# Varying a minibinder against nuclear transport factor 2

The target was nuclear transport factor 2 from Coemansia.

Target sequence: MGGVPTEQRISQAISHGEKFVDQYYKSFSKSVGKFYTPESRIIWNGQGFSGEQFTQVLPELQKTLLHFDVTSYDAQPLGPPSNSSLTMINVSGLVKIDRKKQFAQQFVVQKTGNLSYIVSDCFRLV

Starting binder: MSLEEILANDLARALYLIRLRLLEAVKKEEEKKGGPSSKSRIIREAAAAFRRSAIDEVERARQ

Co-folded model of the target and the binder:
């Protein structure tokens, strides 16, 4: 089994990260739950959730976290060269609750066909 | 720990507001179901976690 060249892996991860970040935050107030699976592992402000638990809480978070302004993000491939389905994405920016607060978020996403799913999601207000 | 201390700390206040939203959701779910449900228990647990985080932020600020 062969892998893709290193530069191509990096380029694909950057492209995947860009698309995912755009879709995730654009859909946060609506259908963002589509990116989570029962196997997703979520830590928000130090509290862990299974994907199943998080989907029960998410509607209320969607009503409270009102507007995301992404300041920057970085993406890189994760895992061995023979498996290019995982991308690690680091995001920082501002989110409006009552006032704007800084946040940091890290995702690991898996591409399955044309779909992306969250393997892990670590979010913190700073 | 007083509520005044939480509301005076910018980050703690944000965490506490999330908790209050979650507790509102618990109330609505339990009224709909006529009592506790698996969903309301999950949301209540999350609300407790955000309260703990808010308290931790106030305590961190005291140091």
């Amino acid at each position: 089994m062969g892998g893709v060249p290193t530069e191509q892996r990096i380029s694909q991860a950057i492209s995947h990260g860009e698309k995912f970040v755009d879709q995730y935050y654009k859909s946060f107030s609506k259908s963002v739950g589509k990116f989570y699976t029962p196997e997703s592992r979520i830590i928000w402000n130090g509290q862990g959730f299974s994907g199943e638990q998080f989907t029960q809480v998410l509607p209320e978070l969607q009503k409270t976290l009102l507007h995301f302004d992404v300041t920057s993000y970085d993406a890189q491939p994760l895992g061995p060269p023979s498996n290019s389905s995982l991308t690690m994405i680091n995001v920082s920016g501002l989110v409006k609750i009552d006032r704007k607060k800084q946040f940091a978020q890290q995702f690991v996403v898996q591409k399955t066909g044309n779909l992306s799913y969250i393997v892990s999601d670590c979010f913190r207000l700073v | 720990m007083s509520l005044e201390e939480i509301l005076a700390n910018d980050l703690a206040r944000a965490l506490y507001l999330i908790r209050l939203r979650l507790l509102e959701a618990v109330k609505k779910e339990e009224e709909k179901k006529g009592g506790p449900s698996s969903k309301s228990r999950i949301i209540r647990e999350a609300a407790a976690a955000f309260r703990r985080s808010a308290i931790d932020e106030v305590e961190r600020a005291r140091q």

Every structure and binding outcome here came from prediction, and nothing was measured.

## The helical surface around target T64 and V57

The first mutant changed I to N at position 18, in binder helix 2, where isoleucine rested on target T64. Its predicted interface was far worse than the starting design's, and no reliable bound pose emerged. A polar amide probably suited this largely hydrophobic patch poorly.

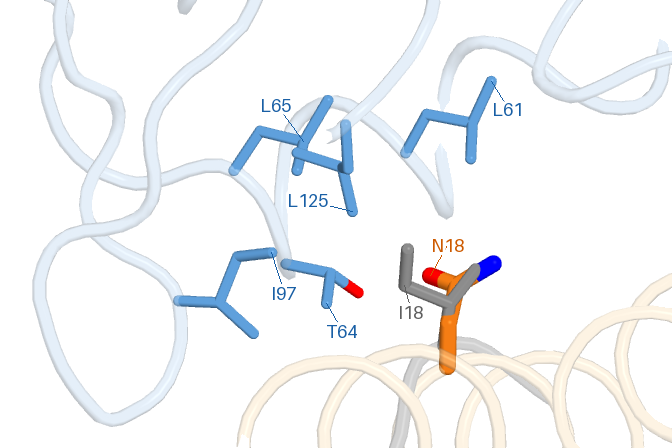
I to N at position 18, overlaid on the earlier pose, with the old side chain gray, the new orange, and target residues including L61, T64 and L65 blue. Each close-up shows one of several predicted models, with close polar atoms joined by dashes; the text goes by what most predictions agree on, which may be fewer bonds.

The next mutant combined R to L at position 21 with A to V at position 46, in helix 3. R21 had grazed target E60, K63 and T64, while A46 lay against target F49 and V57. The predicted effect on complex formation was negligible, and neither mutation was kept. L21 settled on target T64, and V46 retained alanine's partners.

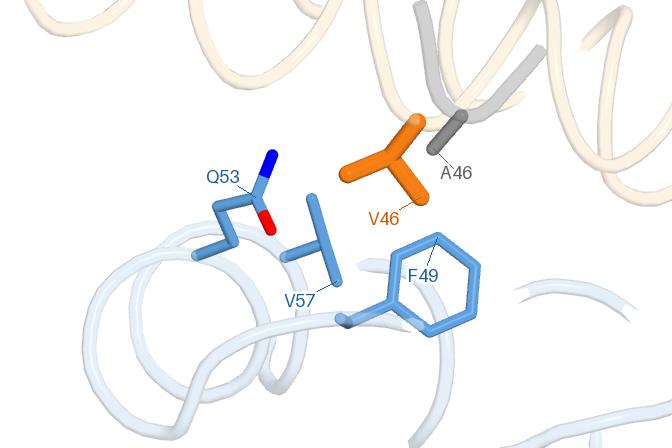
A to V at position 46, with target F49, Q53 and V57.

I to L at position 18 came with L to W at position 22, replacing residues that touched target T64 and E60, respectively. I'd call the pair a heavy loser for predicted binding. The binder could not be placed reliably, perhaps because of leucine's different branching, tryptophan's bulk, or both.

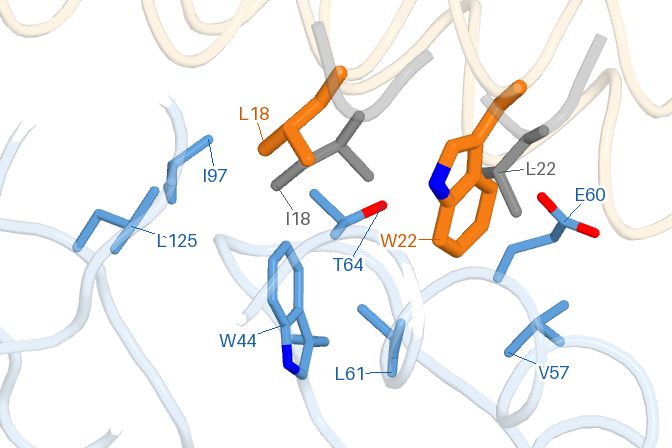
I to L at position 18 and L to W at position 22, with target V57, E60, L61 and T64.

Another mutant paired I to V at position 18, against target T64, with S to R at position 38, which had no steady partner. Its predicted interface was better, making it the best design so far. R38 formed a salt bridge with target E52, while V18 only brushed target L61, T64 and L65. The new charge pair seemed the likelier contributor.

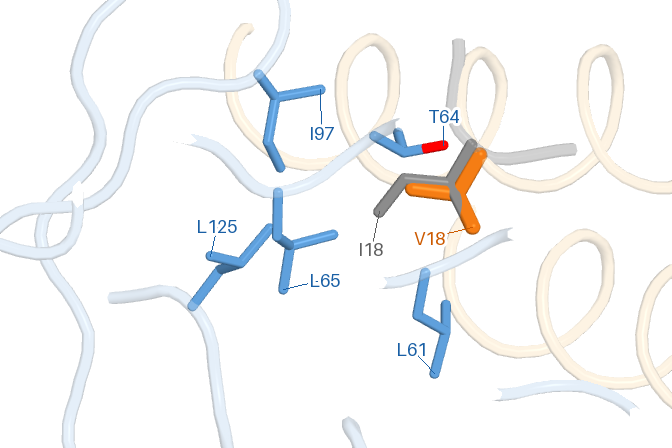
I to V at position 18, with target L61, T64 and L65.

On that background came A to I at position 46, where alanine touched target V57. The computed consequence for complex formation was a large loss. I46 reached target F49, but binder L22, F50 and S53 lost packing against target V57, F49 and N45, respectively. The larger side chain may have wedged the surfaces apart.

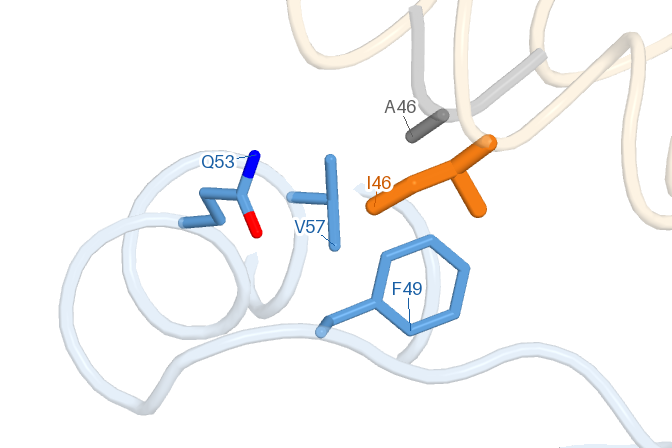
A to I at position 46, with target F49, Q53 and V57.

V to I at position 18 restored the starting residue where valine had skimmed target L61, T64 and L65. I'd call it a winner for predicted binding, and it was kept. Isoleucine met target T64 and L65, its extra carbon probably filling space that valine left empty. With R38 now the only difference from the start, the earlier gain could be assigned to that arginine.

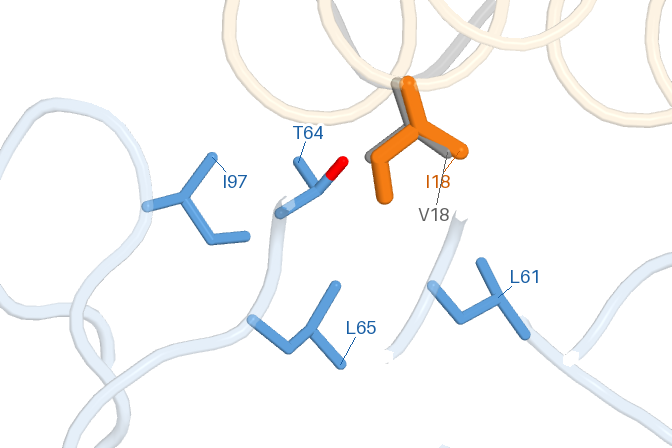
V to I at position 18, with target L61, T64, L65 and I97.

## The patch around target L125 and N45

L to N at position 11 replaced a leucine lying against target L125 and V126. The modelled interface was better than that of the best design so far, and N11 was carried forward. It still touched L125 and added a hydrogen bond to the V126 backbone, while binder D10 gained a backbone hydrogen bond with target K101. The amide probably helped by pairing with backbone at the target's chain end, which leucine's side chain could not do.

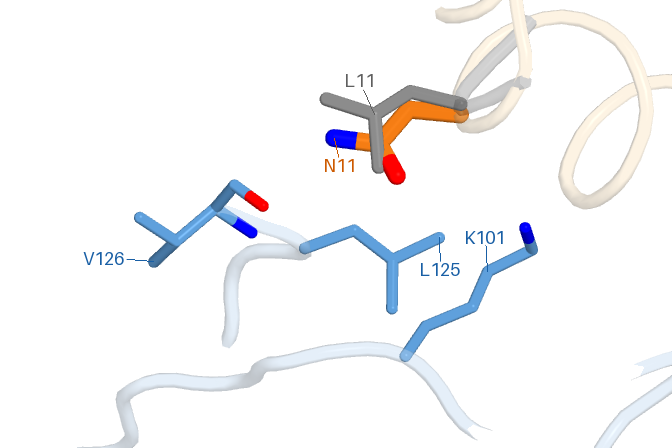
L to N at position 11, with target K101, L125 and V126.

L to A at position 15 shortened a side chain that leaned on target N45 and L125. For complex formation, the predicted result was a loss. Alanine merely grazed target W44, and binder S53 lost its hydrogen bond to the target N45 backbone. Leucine's bulk likely supported this part of the interface.

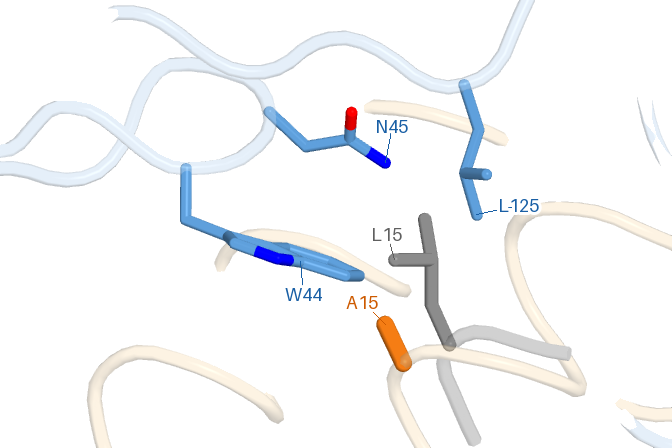
L to A at position 15, with target W44, N45 and L125.

E to F at position 57 replaced the binder's salt bridge partner for target R124. I'd call this mutation neutral for predicted binding, and E57 stayed. The ring lay against target N45 and L125, so new packing may have offset the missing charge pair.

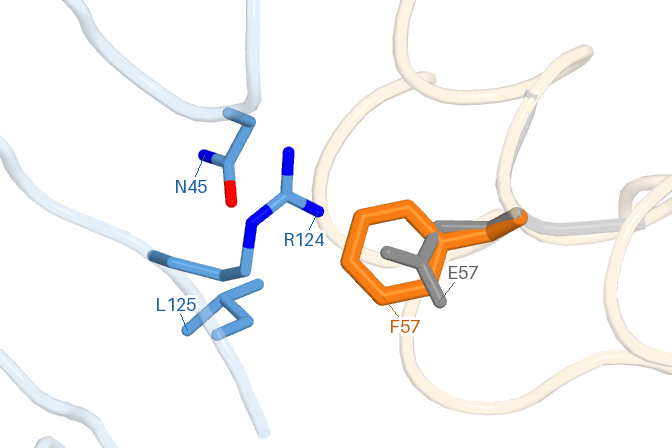
E to F at position 57, with target N45, R124 and L125.

L to Y at position 15 accompanied A to W at position 49. The leucine had touched target N45 and L125, and the alanine target Q47 and F49. The predicted interface was far worse than that of the best design so far. Y15 kept leucine's partners, while W49 met target G46 and Q47 and bonded to the N45 backbone. Binder R52 and S53 lost their hydrogen bonds to target Q47 and N45. Tryptophan may have displaced those neighbours, though tyrosine's share was unknown.

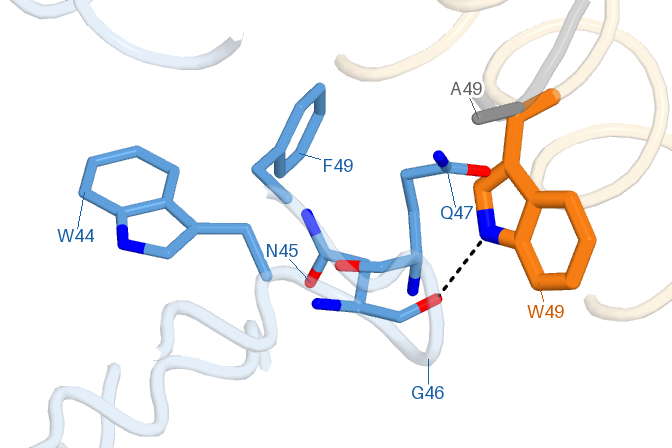
A to W at position 49, with target N45, G46, Q47 and F49.

## The charged loop at target D98 and the helix at target E60

R to I at position 13 replaced an arginine that paired with target D98 but sat near the positive target residues R99 and K101. The expected consequence for complex formation was a loss. Isoleucine found no steady partner, suggesting that the salt bridge had outweighed the nearby repulsion.

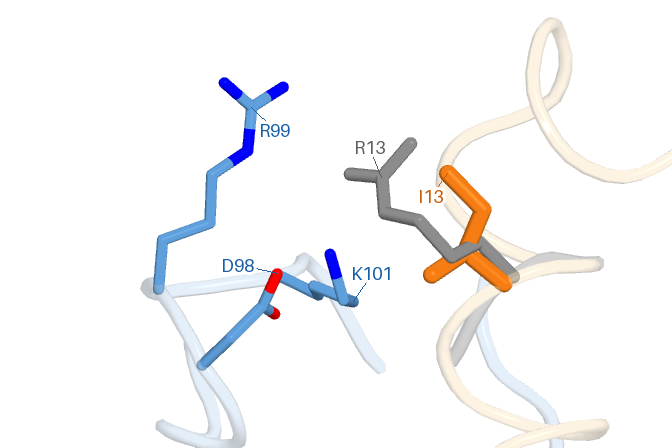
R to I at position 13, with target D98, R99 and K101.

L to I at position 22 was combined with I to L at position 43. L22 had rested on target V57 and E60, while I43 scarcely reached target Q56. I'd call the pair a winner for predicted binding, and both were kept. I22 retained the E60 contact, L43 met V57, and binder R21 gained packing against target E60 and K63, as did binder R52 against target Q47. Both mutations preserved size and hydrophobicity, so shape probably mattered, though neither was tested alone.

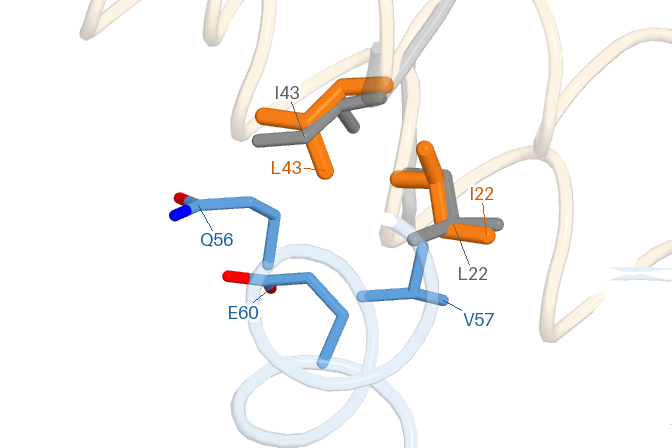
L to I at position 22 and I to L at position 43, with target Q56, V57 and E60.

D to R at position 10 reversed a charge that sat near target D98 and formed salt bridges with target R99 and K101. The computed interface was worse than that of the best design so far. Both bridges vanished, along with the backbone hydrogen bond to K101. Placing arginine beside two positive residues likely turned attraction into repulsion.

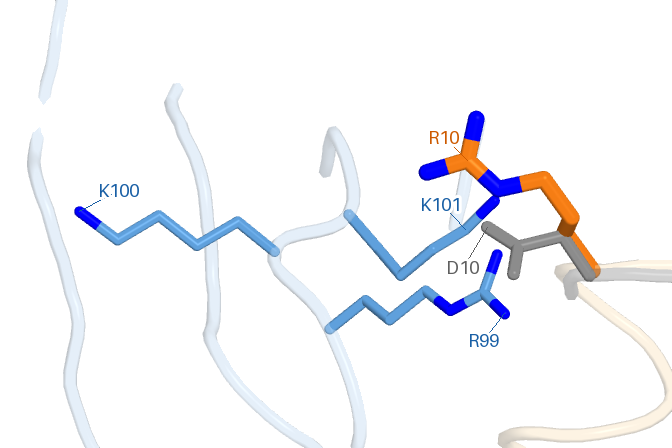
D to R at position 10, with target R99, K100 and K101.

## The stretch from target Q47 to Q56

A to T at position 49 enlarged a residue lying against target Q47 and F49. The prediction for complex formation was a loss. Threonine kept both partners, but binder R52 lost its hydrogen bond to Q47, and binder A46 lost its packing against target V57. Even modest added bulk may have shifted helix 3.

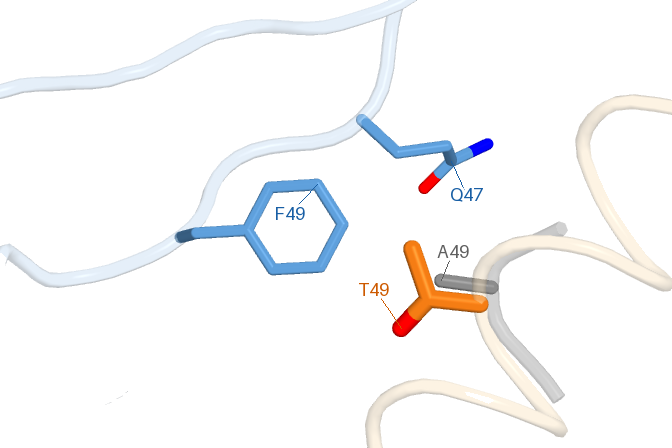
A to T at position 49, with target Q47 and F49.

I to R at position 42 came with A to I at position 46. I42 had touched target Q53 and Q56, and A46 target V57. I'd call this mutant a loser for predicted binding. R42 paired with target E52 while binder R38 lost that same bridge, and I46 contacted target F49, Q53 and V57. Exchanging bridges probably added little, and crowding at position 46 may have recurred.

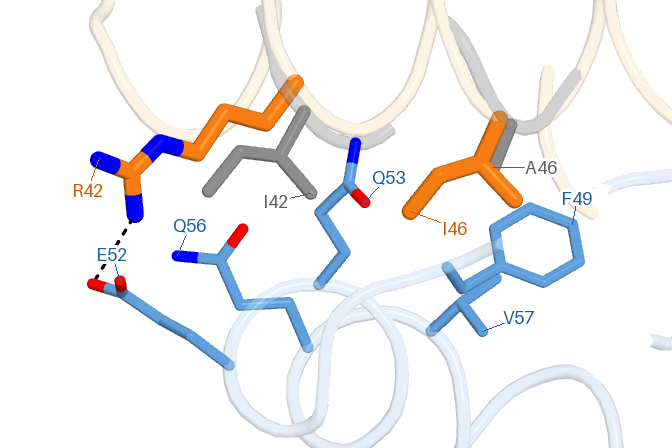
I to R at position 42 and A to I at position 46, with target F49, E52, Q53, Q56 and V57.

R to K at position 38 altered the binder's partner for target E52. The predicted interface was about equal to that of the best design so far, and R38 stayed. Lysine made the same salt bridge, suggesting that positive charge mattered more than the group carrying it.

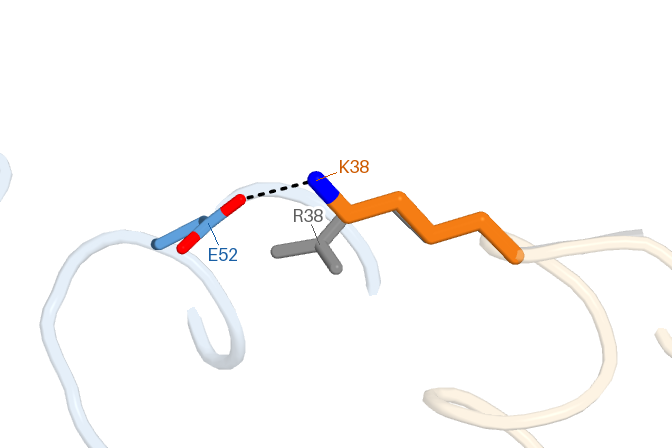
R to K at position 38, with target E52.

## The interface as a whole

The best design overall carried L to N at position 11, L to I at position 22, S to R at position 38 and I to L at position 43. Its predicted binding was far better than the starting design's, and its interface was modelled with confidence.

Final binder: MSLEEILANDNARALYLIRLRILEAVKKEEEKKGGPSRKSRILREAAAAFRRSAIDEVERARQ

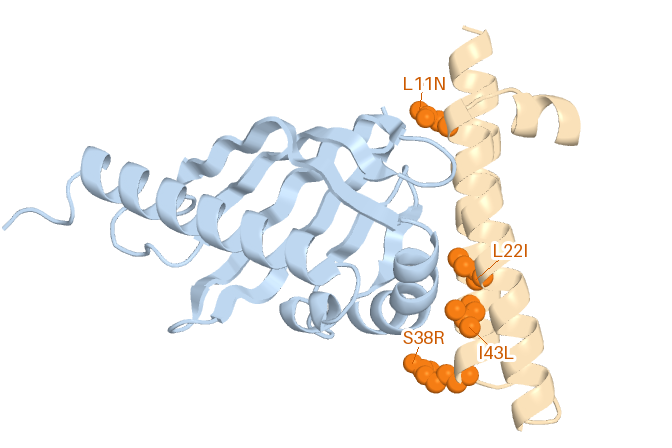
The final complex, with the target pale blue, the binder pale orange and side chains that differ from the start as orange spheres.

On binder helix 2, the predictions favored isoleucine at position 18 against target L61, T64 and L65, leucine at 15 against target N45 and L125, and asparagine at 11 for the target V126 backbone. They also favored complementary charges, with binder D10 facing target R99 and K101, and binder R13 facing target D98.

On helix 3, they favored arginine or lysine at position 38 for target E52, and small residues at 46 and 49 against target V57, Q47 and F49. Binder I22 and L43 were favored as a pair, while position 57 accepted either glutamate or phenylalanine.

The predictions argued against asparagine or valine at binder position 18, alanine at 15, a positive charge at 10 and removing the charge at 13. They also disfavored isoleucine at 46 and added bulk at 49, where new contacts came at the expense of existing ones.